The target was a bacterial TetR family transcriptional regulator.

Target sequence: MTDKPYHHGNLRTELIEAGIDILNTEGLKGFSLRKVAAKCGVSHTAPYSHFRDIDALIMAMSEHVTNQFVESLSLFETGKANEEDAVLIIGKAYINFFKEHPPYFQFLFYHSGININLDKEDSQDYPPFAIFQKTAFDMFEKKGYKRESFPERLASLWSVVHGIVALLTNPNIKYSGDWQKVFQNIIK

Starting nanobody, numbered sequentially rather than by an antibody scheme: QVQLQESGGGVVGPGGSLRLACAFSGRIELILAVAWFRQTPGEERDFVAAIGLLSGKISYGDFVEGRFTITRDNAKNTVNLQMNFLKPEDTADYYCAAAILEPYYGIKLYWGQGTQVTVSS

Predicted starting complex, target first:
């Protein structure tokens, strides 16, 4: 029993989670507020008290996943430990987040429409990547790497983390080991 | 702007227990996570525990070894640290911190004033 306290059967959150599952399973063509309501066991008018239309629900789904992702990254940042450890910690947080929420990976990267521009050095539109980038760049600076190499080094680091998550969330790929250990072995 | 106030520190014998509280106020909607750190004189702050305010997910520092428990009281906007089986090496100033996402600067910690814990032998 590792459940956090469930705060009074929040229908809005239930609709969001159901929406993610339905969008992943049926794609945009099969996605409707009616199906989301049915999955939650409520009347098909109930979602309209929370979401004006289907685009509002999809936006809320994206915000819900993104906010939890940002939170997960913040929980693993030590800030006080070794700067060298900061990249290991944030990469483990990335992996752990999608290990605990496999449907969020498919939704986020294939259905939500997020934009990540690896050529951009000064700002990112997607907050989890902005956090990842800043953490990596701070470490690269302390190691004395040339600034010209930062984008390629970031792309390399992200490839490792993102690739592991792509493998662990793919239902056609089985591995009983610890992906956190795999990550640690690769970057050491 | 976010305000943090720690309480519950004090003096206890080895093996004893203390409960620290961190009350947060102001723009609490900006807070991603609340964390506890500790610091002994002349050393850097050491991570103790954190709890995510959205998910309730918890992280502990390695030295905790199951002795401390972090919890949140949503109604009171407080985060508590129950410390059991205290050892003399747990003597430190304990600080509460709020993690907030700042645009273009990443995660930033905002600190309380601290509360002293002394485990006397």
């Amino acid at each position: 029993m590792t459940d956090k306290p469930y705060h009074h059967g929040n229908l809005r959150t239930e609709l969001i989670e159901a929406g993610i599952d339905i969008l992943n399973t049926e794609g945009l063509k099969g996605f409707s507020l009616r199906k989301v309501a049915a999955k939650c066991g409520v009347s098909h008018t109930a979602p309209y008290s929370h979401f004006r239309d289907i685009d509002a629900l999809i936006m809320a789904m994206s915000e819900h996943v993104t906010n939890q992702f940002v939170e997960s990254l913040s929980l693993f940042e030590t800030g006080k430990a070794n700067e060298e450890d900061a990249v290991l910690i944030i990469g483990k947080a990335y992996i752990n987040f999608f290990k605990e929420h496999p449907p969020y990976f498919q939704f986020l990267f294939y259905h939500s429409g997020i934009n990540i521009n690896l050529d951009k050095e000064d700002s990112q539109d997607y907050p989890p990547f902005a956090i990842f980038q800043k953490t990596a760049f701070d470490m690269f600076e302390k190691k004395g790497y040339k600034r010209e190499s930062f984008p390629e080094r970031l792309a390399s680091l992200w490839s490792v983390v993102h690739g592991i998550v792509a493998l662990l969330t793919n239902p056609n790929i089985k591995y009983s080991g610890d992906w956190q250990k795999v990550f640690q072995n690769i970057i050491k | 702007q976010v305000q943090l106030q720690e309480s519950g520190g004090g003096v206890v014998g080895p093996g004893g227990s203390l409960r620290l509280a961190c009350a947060f106020s102001g723009r609490i909607e900006l807070i991603l996570a609340v964390a506890w750190f500790r610091q002994t004189p002349g050393e850097e702050r050491d991570f103790v525990a954190a709890i995510g305010l959205l998910s309730g997910k918890i992280s502990y520092g390695d030295f905790v070894e199951g002795r401390f428990t972090i919890t949140r009281d949503n109604a009171k906007n407080t985060v508590n640290l129950q410390m059991n089986f205290l050892k003399p090496e747990d003597t430190a100033d304990y600080y509460c911190a709020a993690a907030i996402l700042e645009p273009y600067y990443g995660i930033k910690l905002y600190w309380g004033q601290g509360t002293q814990v002394t485990v006397s032998s």

All structures and binding outcomes here were predicted by computation, not measured.

Design 1 made the swap A33L in the nanobody's CDR1, and the modelled interaction got weaker. Alanine had rested against target L75, and leucine reached target S74 as well. However, the binder shifted, its I107 meeting target V70 while its K57 left target L75. Leucine may have been too long to fit without displacing its neighbours, and the starting sequence remained the current lead.

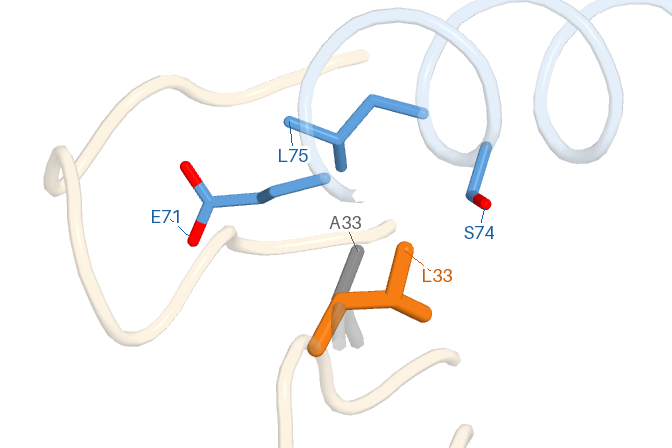
A33L is shown beside target E71, S74 and L75, with the old side chain in gray, the new one in orange and target residues in blue. Dashes in these pictures mark polar contacts in a single prediction; a bond that most other predictions lack is treated as absent in the text.

Design 2 introduced G52K in CDR2, which was predicted to diminish binding. Glycine had only grazed target E71 and L75. Lysine lay against target E71, hydrogen-bonded to the backbone of E71 and S74, and formed a salt bridge with E77. Yet the binder moved: its A33 and K57 lost target L75, while its A33, A35 and F37 met target F76. The new polar bonds apparently did not repay that rearrangement.

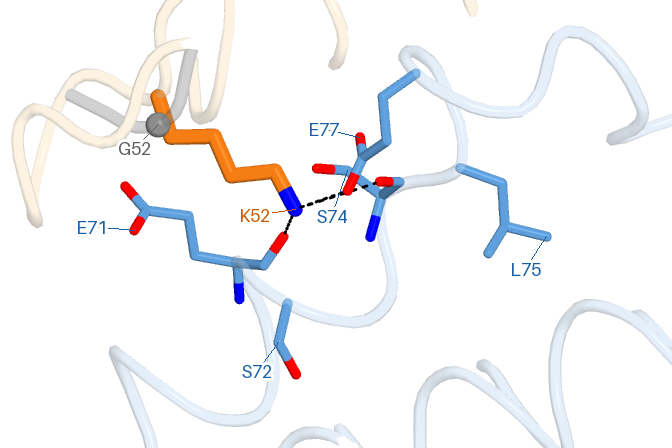
G52K is shown with target E71, S74, L75 and E77.

Design 3 combined S55G in CDR2 with G106Y and L109I in CDR3, and the modelled interaction became far weaker. Binder S55 had hydrogen-bonded to target E71 through both backbone and side chain, whereas G106 had only brushed target K134 and binder L109 had lacked a steady partner. The variant could not be placed reliably, so its contacts were unknown. Losing the serine hydroxyl was a plausible cost, but no single swap could be blamed.

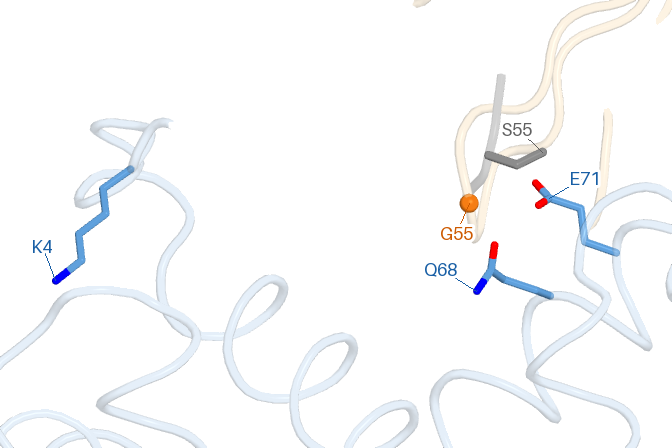
S55G is shown near target K4, Q68 and E71.

In design 4, the CDR1 swap L32V lowered predicted binding. Leucine had spanned target V70 and S74, but the shorter valine reached only V70. The binder settled differently, gaining contacts with target F76 and H101 but losing those of binder A33 with target L75 and binder L54 with target Q68, along with the backbone hydrogen bond from binder L53 to target E71. Letting go of S74 may have loosened this part of the interface.

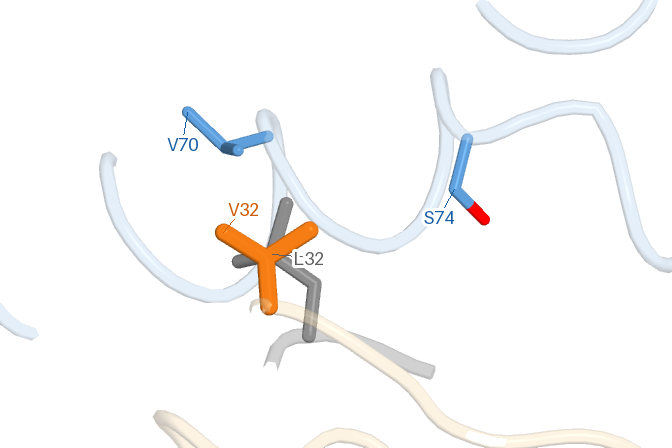
L32V is shown beside target V70 and S74.

Design 5 tried L32T at the same position, and the modelled interaction stayed about the same. Threonine gave up leucine's nonpolar contacts but hydrogen-bonded to target S74. Since threonine and valine are similar in size, the comparison suggested that holding S74 mattered, whether through a hydroxyl or a longer hydrocarbon chain. The current lead kept leucine.

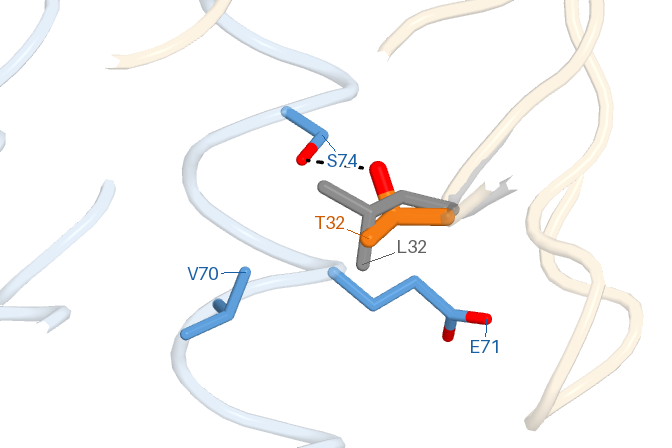
L32T is shown with target V70, E71 and S74.

Design 6 made the CDR2 swap S55T, which was predicted to boost binding. Threonine preserved serine's backbone and side-chain hydrogen bonds to target E71 and also nestled against Q68 and E71. Its extra methyl group probably filled space along the target helix while leaving the hydroxyl in place. This design became the current lead.

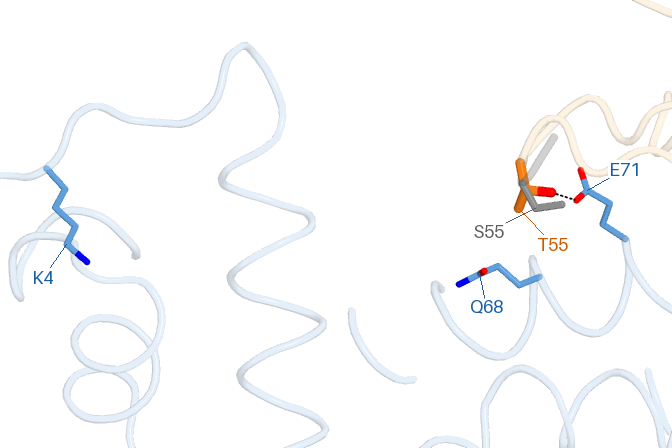
S55T is shown near target K4, Q68 and E71.

Design 7 added K57I in CDR2 and I107F and L109Y in CDR3, and predicted binding fell sharply. Binder K57 had touched target L75 and formed a salt bridge with E100; isoleucine lost both and met Q68 instead. Phenylalanine at 107 kept target S74 and I131 and added L73, while tyrosine at 109 leaned on target E77. Elsewhere, binder A50 and Y105 gained contacts, but framework F47 left target T78 and G79, and binder L54 left target Q68. The losses may have outweighed the gains, although the swaps could not be judged separately.

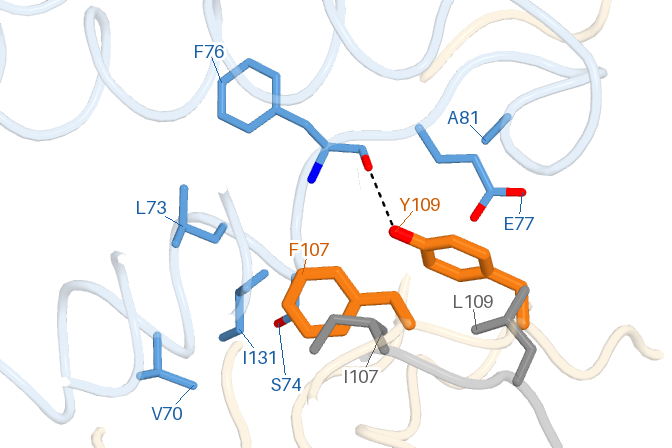
I107F and L109Y are shown with target L73, S74, E77 and I131.

Design 8 brought together K57T in CDR2 and G106R and I107F in CDR3, and the modelled interaction got stronger. Threonine at 57 lost the salt bridge to target E100 but stayed against L75. Where glycine had hardly reached target K134, arginine lay alongside it and formed a salt bridge with D138, which presumably offset the closeness of two positive charges. The broad ring of binder F107 added target V70, L73 and E77 to isoleucine's partners, S74 and I131, and binder Y105 also met target I131.

All three swaps entered the current lead, with the credit shared. I107F had also appeared in design 7, so the same swap could belong to either outcome, depending on its company.

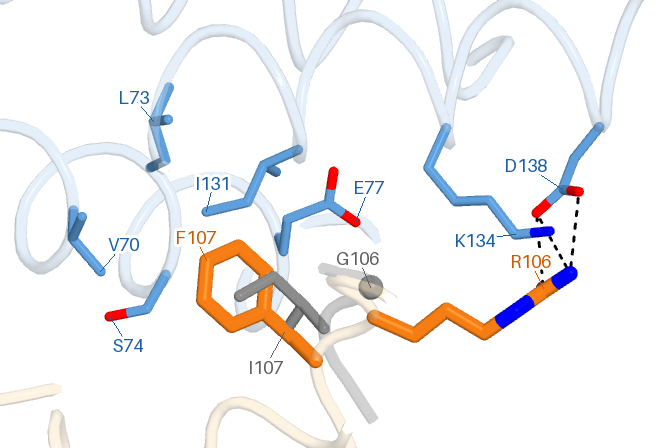
I107F and G106R are shown with target V70, L73, S74, E77, I131, K134 and D138.

Design 9 changed consecutive CDR3 residues with Y105F, R106Q and F107Y, and was predicted to diminish binding greatly. In the current lead, Y105 had covered target P127, A130 and I131, next to the binder's R106 salt bridge and F107 ring. No dependable arrangement emerged for the variant. Removing the charge, or putting a hydroxyl into the largely nonpolar surroundings of position 107, could have been costly, as could losing the hydroxyl at 105.

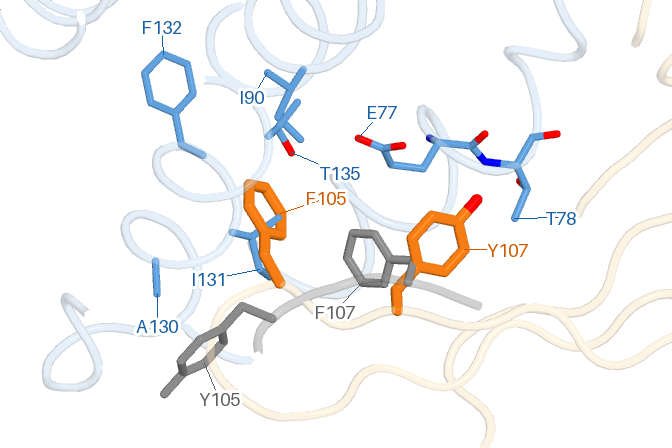
Y105F and F107Y are shown with the variant laid onto the earlier design's pose, near target E77, T78, A130 and I131.

With A33V in CDR1, design 10 strengthened the modelled interaction. Valine retained alanine's contact with target L75 and added S74. Leucine had reached the same residues in design 1, but had shifted the binder. Although those two swaps were made in different backgrounds, they suggested room for only a modest increase in size. V33 was carried forward in the current lead.

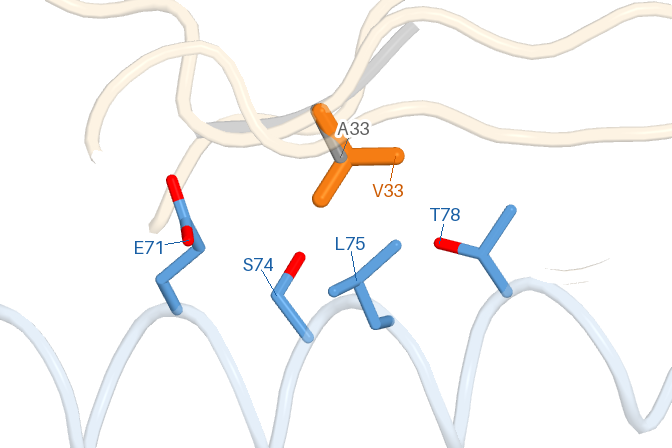
A33V is shown beside target E71, S74, L75 and T78.

Design 11 carried T55R in CDR2 with Y105I and L109H in CDR3, and the modelled interaction got much weaker. Arginine reached target E100 for a salt bridge and H101 for a hydrogen bond, but kept only the backbone hydrogen bond to E71. Isoleucine at 105 held target P127 while losing A130 and I131, and histidine at 109 merely skimmed target E77. Binder L32 also lost target S74, and binder L101 moved from target I131 to P127. As in design 2, a new salt bridge seemed poor compensation for disturbing established contacts.

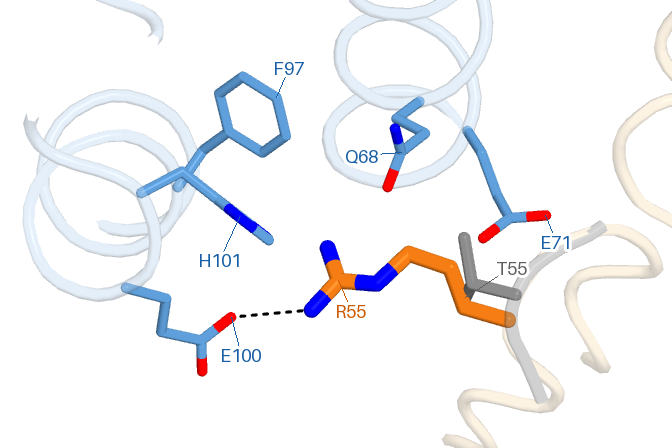
T55R is shown with target Q68, E71, E100 and H101.

Design 12 combined L32D and A35I in CDR1 with I51F in CDR2, and predicted binding dropped steeply. Aspartate made only glancing contact where leucine had rested on target V70 and S74. Binder I35 gained a firmer contact with target T78 as framework F37 lost its own, and position 51 remained marginal to target L75. A carboxylate near the target's nonpolar V70 and acidic E71 was a likely penalty, though the two bulkier swaps might also have strained the nanobody.

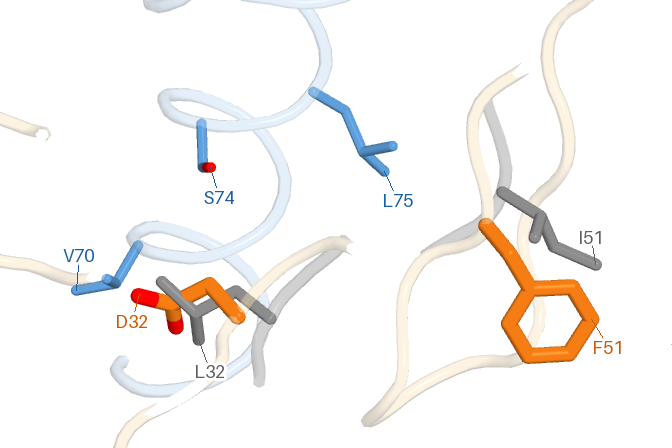
L32D and I51F are shown near target V70, S74 and L75.

In design 13, L32F in CDR1 came with L101G and Y105R in CDR3, leaving the modelled interaction far weaker. Phenylalanine kept target V70 but traded S74 for N67. Glycine lost leucine's hold on target I131, and arginine scarcely reached P127, where tyrosine had covered P127, A130 and I131. Binder R106 also lost its salt bridge to target D138, and binder F107 lost target L73. Stripping nonpolar surface from CDR3 may have unsettled the rest of that loop.

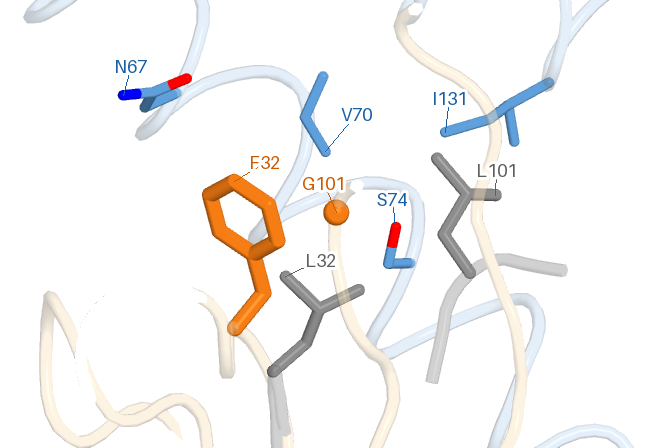
L32F and L101G are shown with target N67, V70, S74 and I131.

Design 14 made the CDR2 swap T55L, which was predicted to diminish binding severely. Leucine touched target N67, Q68 and E71 and kept the backbone hydrogen bond, but could not reproduce threonine's side-chain bond to E71. Binder T57 took up hydrogen bonds to that glutamate, while binder F47, L54 and Y105 lost target T78, Q68 and P127, respectively. This isolated swap supported the inference that position 55 suited a small side chain with a hydroxyl.

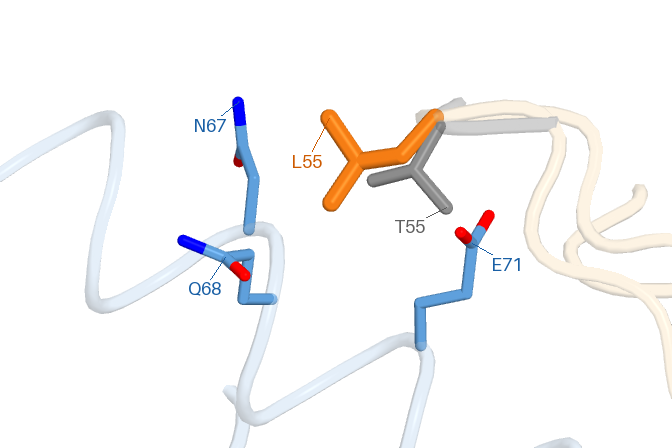
T55L is shown with the old binder laid onto the new pose, beside target N67, Q68 and E71.

Design 15 introduced I28T in CDR1 and left predicted binding essentially unchanged. Neither residue made a lasting contact with the target, which probably explained the indifference. The swap was not kept.

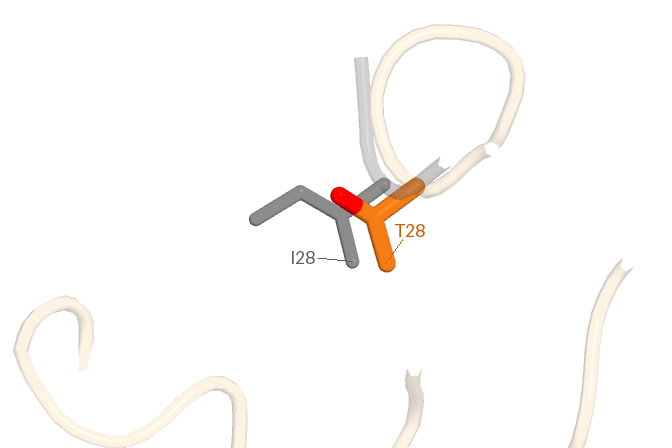
I28T is shown with no target residue near enough to be drawn.

The best overall was design 10, which carried A33V, S55T, K57T, G106R and I107F. Its modelled interaction was far stronger than that of the starting nanobody, and its interface was predicted with confidence.

Final sequence: QVQLQESGGGVVGPGGSLRLACAFSGRIELILVVAWFRQTPGEERDFVAAIGLLTGTISYGDFVEGRFTITRDNAKNTVNLQMNFLKPEDTADYYCAAAILEPYYRFKLYWGQGTQVTVSS

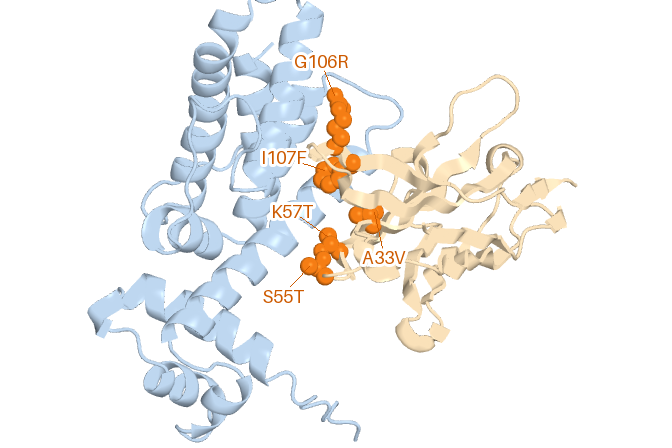
The whole final complex is shown with the target in pale blue, the binder in pale orange and the side chains that differ from the start as orange spheres.

Taken together, the predictions favored a binder that fitted closely along the target's helical stretch from N67 to G79. In CDR1, that meant leucine at 32 against target V70 and S74, with threonine tolerated, and a compact valine at 33 against target S74 and L75. In CDR2, binder L53, L54 and T55 made backbone hydrogen bonds to target E71, and threonine, offering both a hydroxyl and a methyl group, was the best residue tried at 55. Binder T57 rested on target L75, while framework F37 and F47 covered target T78, G79 and A81.

In CDR3, the favored design set nonpolar L101 and aromatic Y105 and F107 around target I131, with F107 bridging to the other helix and binder R106 pairing with target D138, although these positions were only ever changed in groups. The predictions disfavored valine at 32, leucine at 33, lysine at 52 and loss of the hydroxyl at 55, as well as combinations that put a negative charge at 32 or thinned the CDR3 contacts. Extra contacts, even salt bridges, tended not to help when they came with a shifted binder or the loss of its existing close fit.